The target is a thioesterase domain-containing protein from Rhodobacterales: MKDTAPTPPDDSWHPVEDGGFIHHVGPIWYRETEGHPQRIGFRAADHHRNLNGVVQGGMLMTLADRGLGRIARRCHGGNPVATVNFSYDFLGAARIGRFVEVRPRIVRETGSLIWMVGEILADGELIGRAHGIWKKLKRKPET

The starting design is an 87-residue minibinder: MDDDDEWDWDLDLSDEDRINIAALKIAQGLERLAEGRVAQYGDPMDYDFTAKIVRDGDTITITAYATDEDGNTTELLTVTIPVEALR

The site consists mostly of target strands, where Val84, Leu113, Trp115 and Ile133 offer a hydrophobic surface alongside the polar Asn85, Asp89, Arg129 and His131. The binder lays its first helix across these residues, while its N-terminal loop follows the target loop from Leu137 to Lys140. All structures and outcomes here are computed rather than measured, with each effect judged by comparing predicted interfaces.

Every swap is made in the binder. Each trial builds on, and is compared with, the best design so far, called the reference.

Trial 1. How does the starting design fare with tyrosine in place of Trp7, alanine in place of Trp9 and proline in place of Lys25?

Result: It scores below the reference, and no reliable binding pose emerges. The loop tryptophans originally cover target residues including Pro80, Ala82 and Leu137, while Lys25 rests against target Asn85. Shrinking that cover could hurt, as could putting proline in a helix.

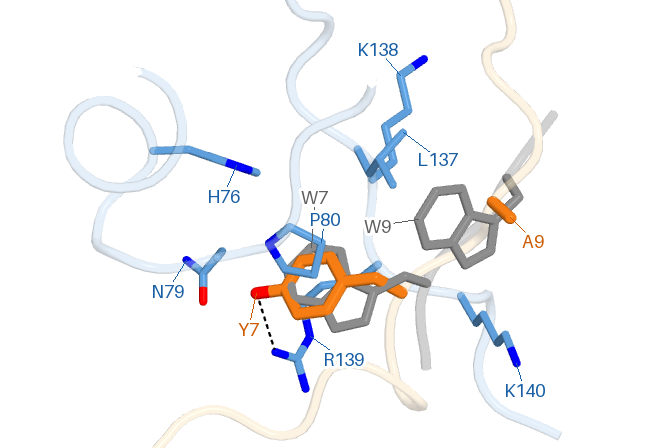
Tyrosine and alanine in place of Trp7 and Trp9 near target Pro80 and Leu137, with old side chains gray, new ones orange and target residues blue. In every panel, a dashed line is a polar contact in that particular model; the text follows the consensus of the predictions, so the two can differ.

Trial 2. What about glutamine in place of Trp7, lysine in place of Arg32 and asparagine in place of Glu35?

Result: The variant underperforms in silico and cannot be placed with confidence. In the reference, helix residues Arg32 and Glu35 form salt bridges with target Asp89 and Arg129. The swaps alter both pairs and remove an aromatic ring from the loop, so the cause stays open.

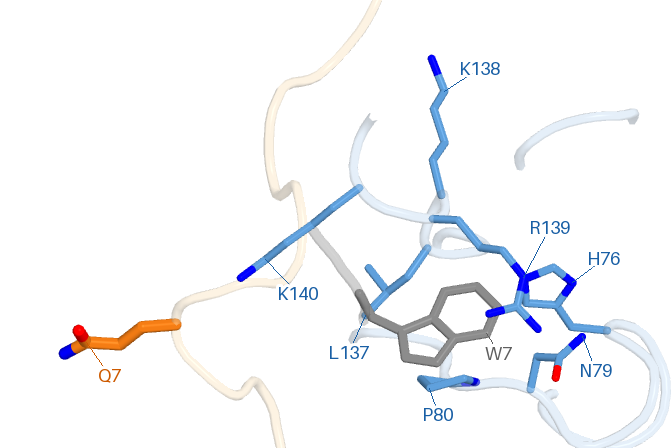
Glutamine in place of Trp7, laid onto the reference pose near target Pro80 and Leu137.

Trial 3. What does phenylalanine in place of Trp9 do?

Result: Predicted affinity is about the same, and the reference stays. The smaller ring still meets target Leu137, although contact with target Ala82 goes, as does a hydrogen bond from the binder's Leu11 backbone to target Lys135. A single aromatic ring appears sufficient here.

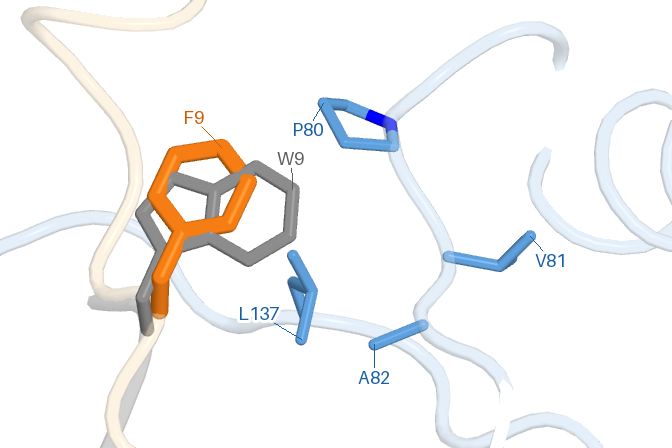
Phenylalanine in place of Trp9, beside target Ala82 and Leu137.

Trial 4. What follows from methionine in place of Leu24, leucine in place of Glu31 and valine in place of Phe49?

Result: This design is predicted to bind much more tightly and becomes the reference. On the helix, Met24 keeps contact with target Trp115 and Ile133 and adds Leu113. Where Glu31 only grazes target His131, Leu31 lies against both it and Trp115. In the binder's first strand, Val49 gains a backbone hydrogen bond to target Arg105. Fuller hydrophobic cover plausibly helps, though no swap can be credited alone.

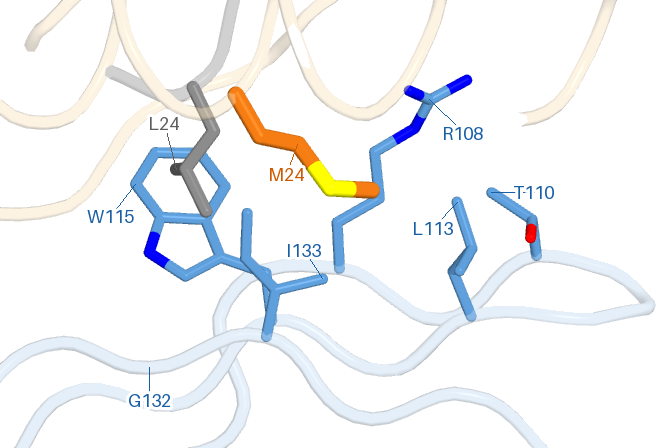
Methionine in place of Leu24, among target Leu113, Trp115 and Ile133.

Trial 5. What is the effect of asparagine in place of Ile21 and leucine in place of both Asp48 and Ala51?

Result: The swaps are expected to reduce affinity greatly. Helix position 21 trades its packing against target Val84, Leu113 and Ile133 for a hydrogen bond to Asn85, probably a poor exchange on a hydrophobic patch. Neither strand leucine holds a contact, whereas Asp48 pairs with target Arg103 and Ala51 touches target Trp115.

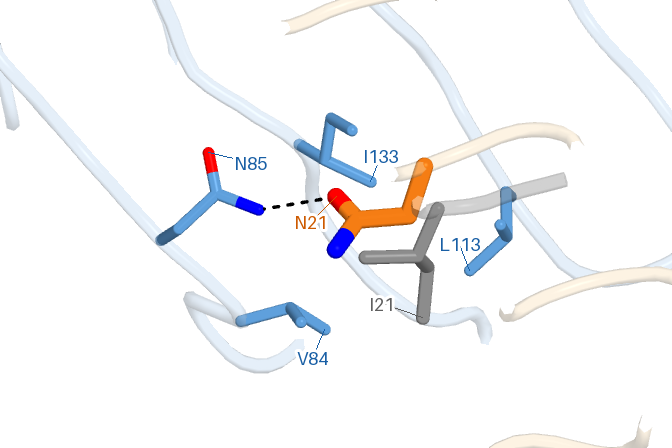
Asparagine in place of Ile21, near target Val84, Asn85, Leu113 and Ile133.

Trial 6. How do methionine in place of Leu11, phenylalanine in place of Leu31 and tyrosine in place of Arg32 compare?

Result: Together they score below the reference. Met11 in the loop adds contact with target Val84, and Phe31 keeps the leucine's partners. Tyr32 hydrogen-bonds to target Asp89 but gives up arginine's salt bridge there and its hydrogen bond to target Ser87. The lost charge may outweigh the added packing.

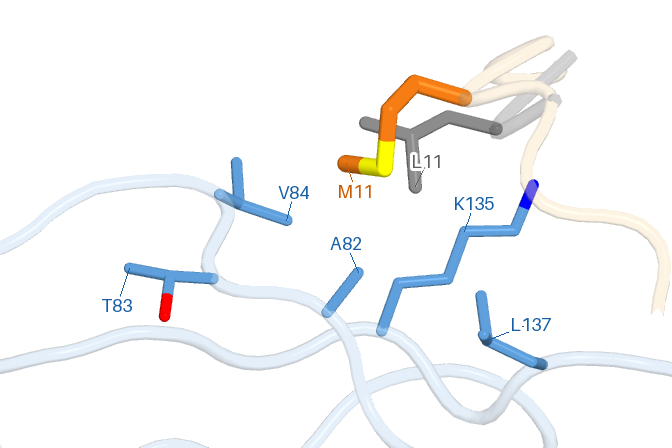
Methionine in place of Leu11, near target Val84 and Lys135.

Trial 7. What happens with glutamine in place of Asp17 and methionine in place of Ala27?

Result: The design is predicted to bind far more weakly. Neutral Gln17 keeps the hydrogen bond to target Ser112 but loses the salt bridge to Lys135. Further along the helix, Met27 reaches target Val107 as well as Trp115, while binder Leu31 loses its hold on that tryptophan, which suggests crowding.

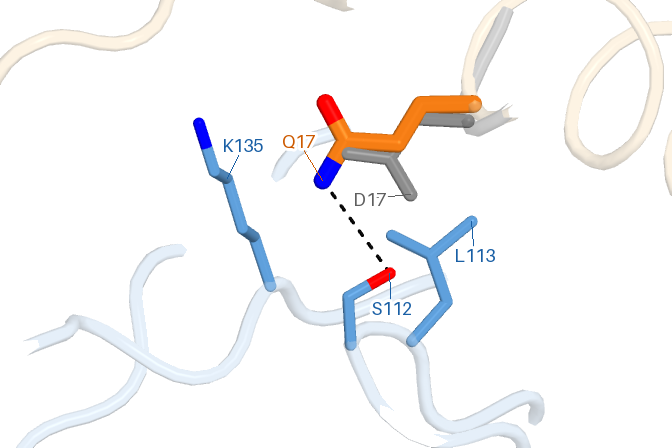
Glutamine in place of Asp17, beside target Ser112 and Lys135.

Trial 8. What comes of threonine in place of Gln28 and aspartate in place of Glu35?

Result: The pair outperforms the reference in silico and is carried forward. Thr28 stays against target His131 but drops glutamine's hydrogen bond to Asn85 and its packing against Trp115. Asp35 preserves the salt bridge to target Arg129, and binder Arg32 now also leans on target His131. Shorter side chains may seat the helix better, but the contacts do not clearly explain the gain.

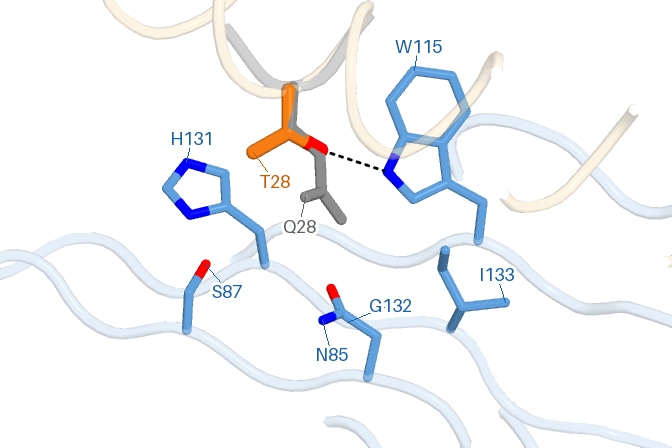
Threonine in place of Gln28, near target Asn85, Trp115 and His131.

Trial 9. How does the design respond to proline in place of Asp8 and isoleucine in place of Met24?

Result: It scores far below the reference. The binder loop slips in register: the backbone at position 8 pairs with target Lys140 instead of Lys138, and binder Glu6 loses its bonds to target Arg139 and Lys140. Branched Ile24 also falls short of target Leu113. Either change could be costly.

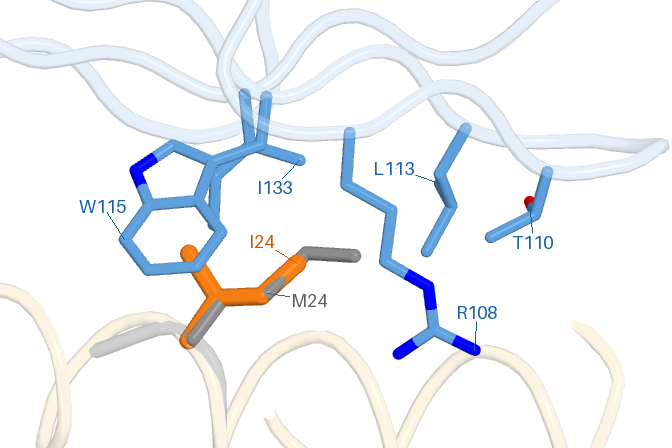
Isoleucine in place of Met24, among target Leu113, Trp115 and Ile133.

Trial 10. What about valine in place of Ala27, methionine in place of Thr28 and histidine in place of Arg32?

Result: These helix swaps are expected to reduce affinity sharply. Met28 adds contact with target Val117, but Val27 loses target Trp115. His32 makes only a hydrogen bond to target Asp89, whereas arginine forms a salt bridge and also reaches Ser87 and His131. Histidine, shorter and mostly neutral, seems a poor substitute.

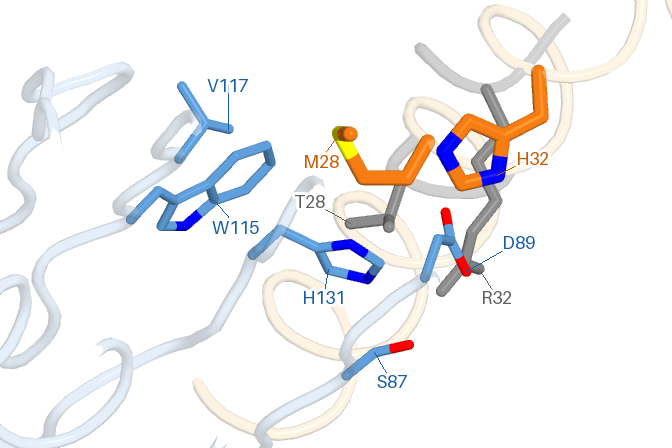
Methionine and histidine in place of Thr28 and Arg32, near target Asp89, Val117 and His131.

Trial 11. What do glutamine in place of Trp7, tryptophan in place of Ala27 and histidine in place of Arg32 do?

Result: The variant underperforms by a wide margin in silico, with a pose too uncertain to interpret. It removes the ring that lies on target Pro80 and Leu137 and the charge facing Asp89, and adds bulk beside target Trp115. Any of these might contribute.

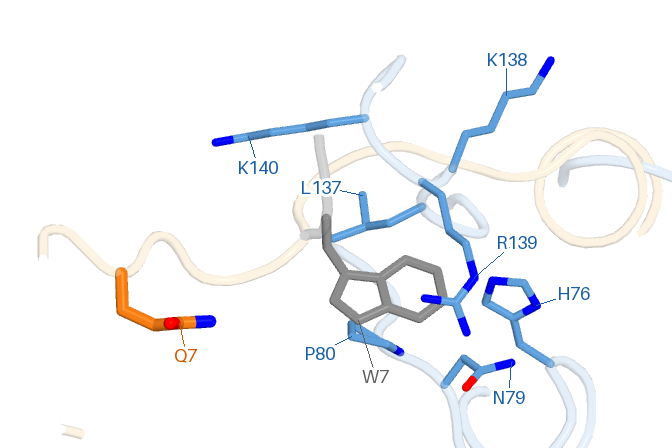
Glutamine in place of Trp7, overlaid on the reference pose beside target Asn79, Pro80 and Leu137.

Trial 12. What is the effect of histidine in place of Met45?

Result: With this swap alone, the design is predicted to bind much more weakly. Met45 extends from a binder loop onto target Glu119, Leu121 and Leu126, while histidine finds no lasting contact. The salt bridge from binder Asp48 to target Arg103 also disappears. The leucine patch appears to suit a flexible, nonpolar chain better than a polar ring.

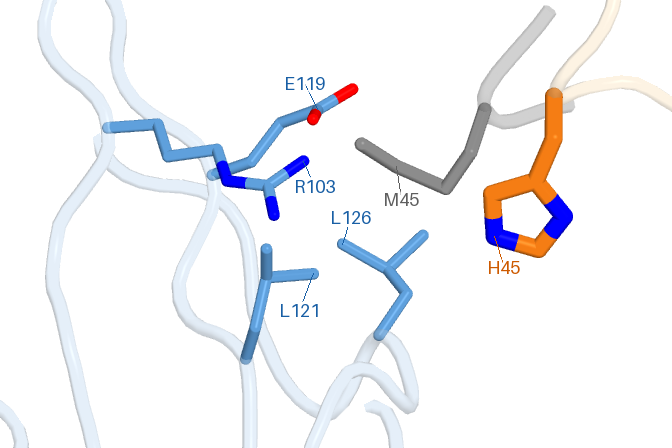
Histidine in place of Met45, near target Glu119, Leu121 and Leu126.

Trial 13. How does leucine in place of both Asp2 and Arg32 fare?

Result: The variant scores far below the reference. Position 2 has no stable target contact before or after. Leu32 merely brushes target Asp89 and can form neither the salt bridge nor the hydrogen bond to Ser87, making it the likelier cause.

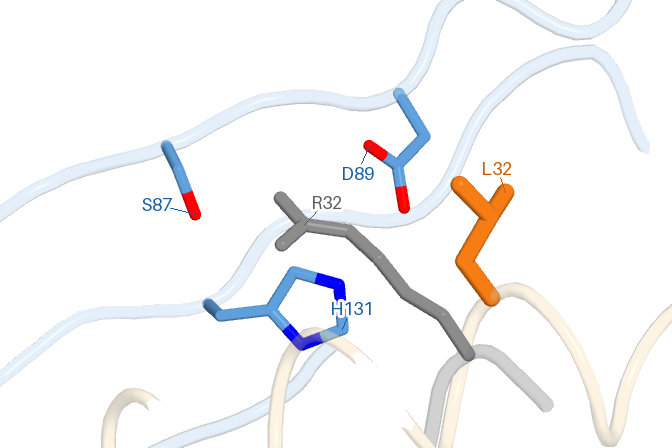
Leucine in place of Arg32, beside target Ser87, Asp89 and His131.

Trial 14. What follows from glutamine in place of Thr28, threonine in place of Asp48 and aspartate in place of Thr50?

Result: The combination is expected to reduce affinity. Gln28 recovers its hydrogen bond to target Asn85. On the binder strand, Asp48's salt bridges to target Arg103 and Arg105 give way to a pairing of Asp50 with Arg105 alone. The negative charge may be better placed at position 48.

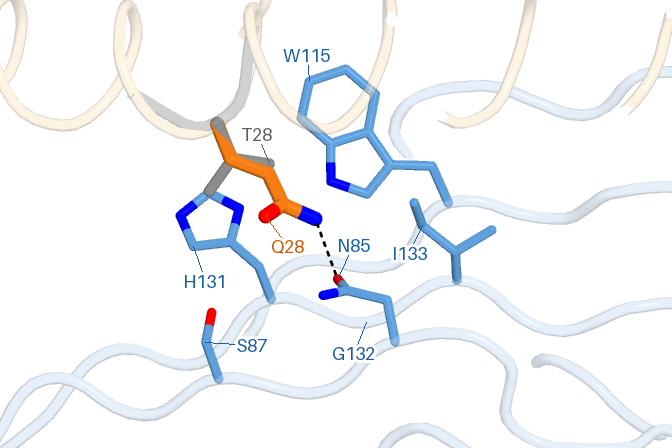
Glutamine in place of Thr28, near target Asn85, Trp115 and His131.

Trial 15. What happens with valine in place of Trp9 and isoleucine in place of Ala51?

Result: Much weaker binding is predicted. Val9 loses target Ala82 and scarcely reaches Leu137, which phenylalanine still covers in trial 3. Ile51 remains on target Trp115, but binder Asp48 loses its salt bridge to target Arg103. Too little bulk in the loop, too much on the strand, or both could be responsible.

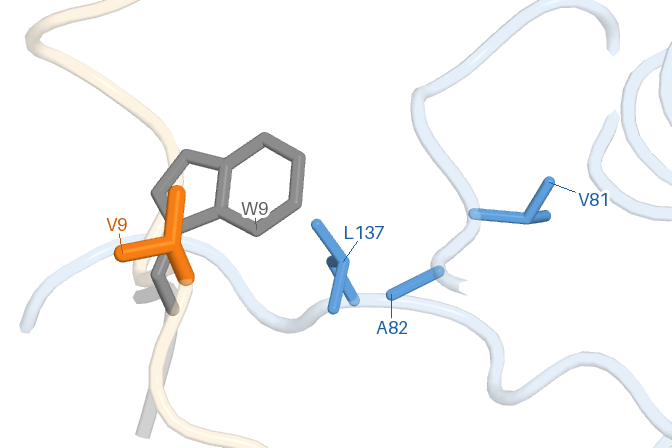
Valine in place of Trp9, beside target Ala82 and Leu137.

Trial 16. What does glycine in place of Ala27 do?

Result: The swap is expected to enhance affinity, and the variant becomes the reference. Alanine's methyl group presses on target Trp115, whereas glycine hardly meets it, so added contact is not the explanation. Although glycine usually destabilizes a helix, here it may give the target's large ring more room.

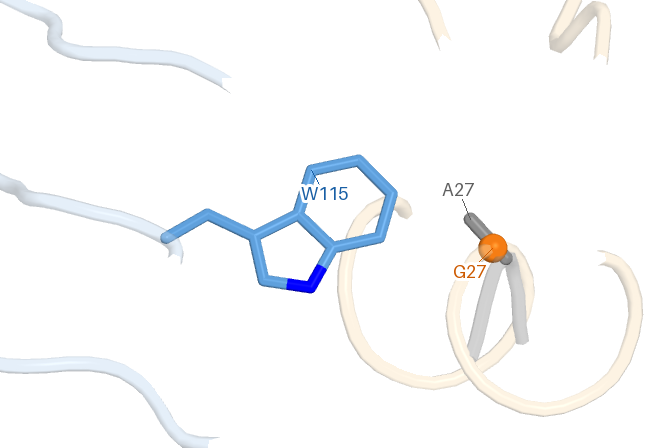
Glycine in place of Ala27, next to target Trp115.

Trial 17. How do tyrosine in place of Arg32, glutamate in place of Asp35 and glutamine in place of Thr50 compare?

Result: In silico, they underperform heavily. Tyr32 contacts target Arg129 and His131, abandoning Ser87 and Asp89. Glu35 pairs with target Arg105 instead of Arg129 and comes close to the like charge of target Glu119. Gln50 gains contacts with target Ile106 and Val107, apparently too little to offset the rearranged charge pairs.

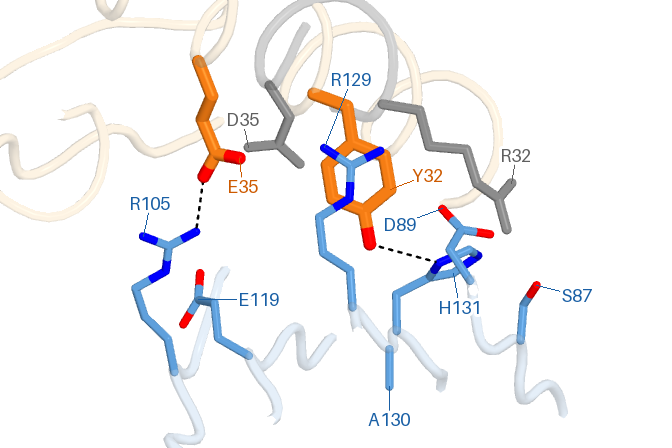
Tyrosine and glutamate in place of Arg32 and Asp35, near target Asp89, Arg105, Glu119 and Arg129.

Trial 18. What comes of glutamate in place of Asp5?

Result: The variant scores about level with the reference, which is retained. Position 5 loses its backbone hydrogen bond to target Lys140, but binder Asp4 picks one up, and binder Asp3 pairs with target Arg73. The acidic end of the loop seems able to compensate.

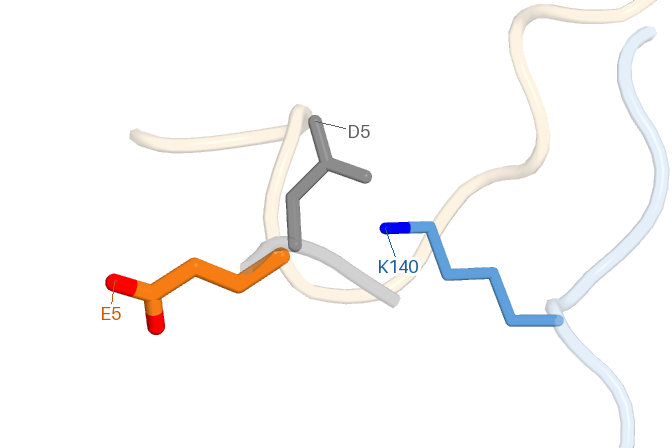
Glutamate in place of Asp5, beside target Lys140.

The best design overall comes from trial 16 and has this sequence: MDDDDEWDWDLDLSDEDRINIAAMKIGTGLLRLADGRVAQYGDPMDYDVTAKIVRDGDTITITAYATDEDGNTTELLTVTIPVEALR

It carries Met24, Gly27, Thr28, Leu31, Asp35 and Val49. Its interface is modelled with confidence, and it is predicted to bind far more tightly than the starting design.

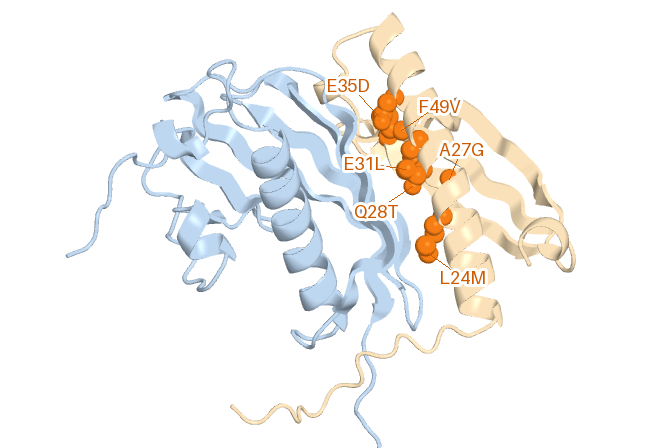
The whole final complex, with the target pale blue, the binder pale orange and side chains that differ from the start as orange spheres.

Against this target, the predictions favor a helix that covers the hydrophobic patch around target Trp115 with nonpolar side chains, here binder Ile21, Met24 and Leu31. Small residues suit the positions nearby: glycine at 27, which helps on its own, and probably threonine at 28 and alanine at 51. They also favor methionine at binder position 45 against target Leu121 and Leu126. In the N-terminal loop, they support keeping Trp7, an aromatic ring at position 9 and the backbone pairing with target Lys138 and Lys140.

Around this core, the favored designs match charges, with binder Arg32 facing target Asp89, binder Asp35 facing target Arg129, and binder Asp48 facing target Arg103 and Arg105. Every variant that replaces Arg32 scores below its reference, though always alongside other swaps. With the same caution about combined swaps, the predictions argue against breaking these pairs, putting polar residues at binder positions 21 or 45, adding bulk at 27 or 51, and introducing proline into the helix or the paired loop.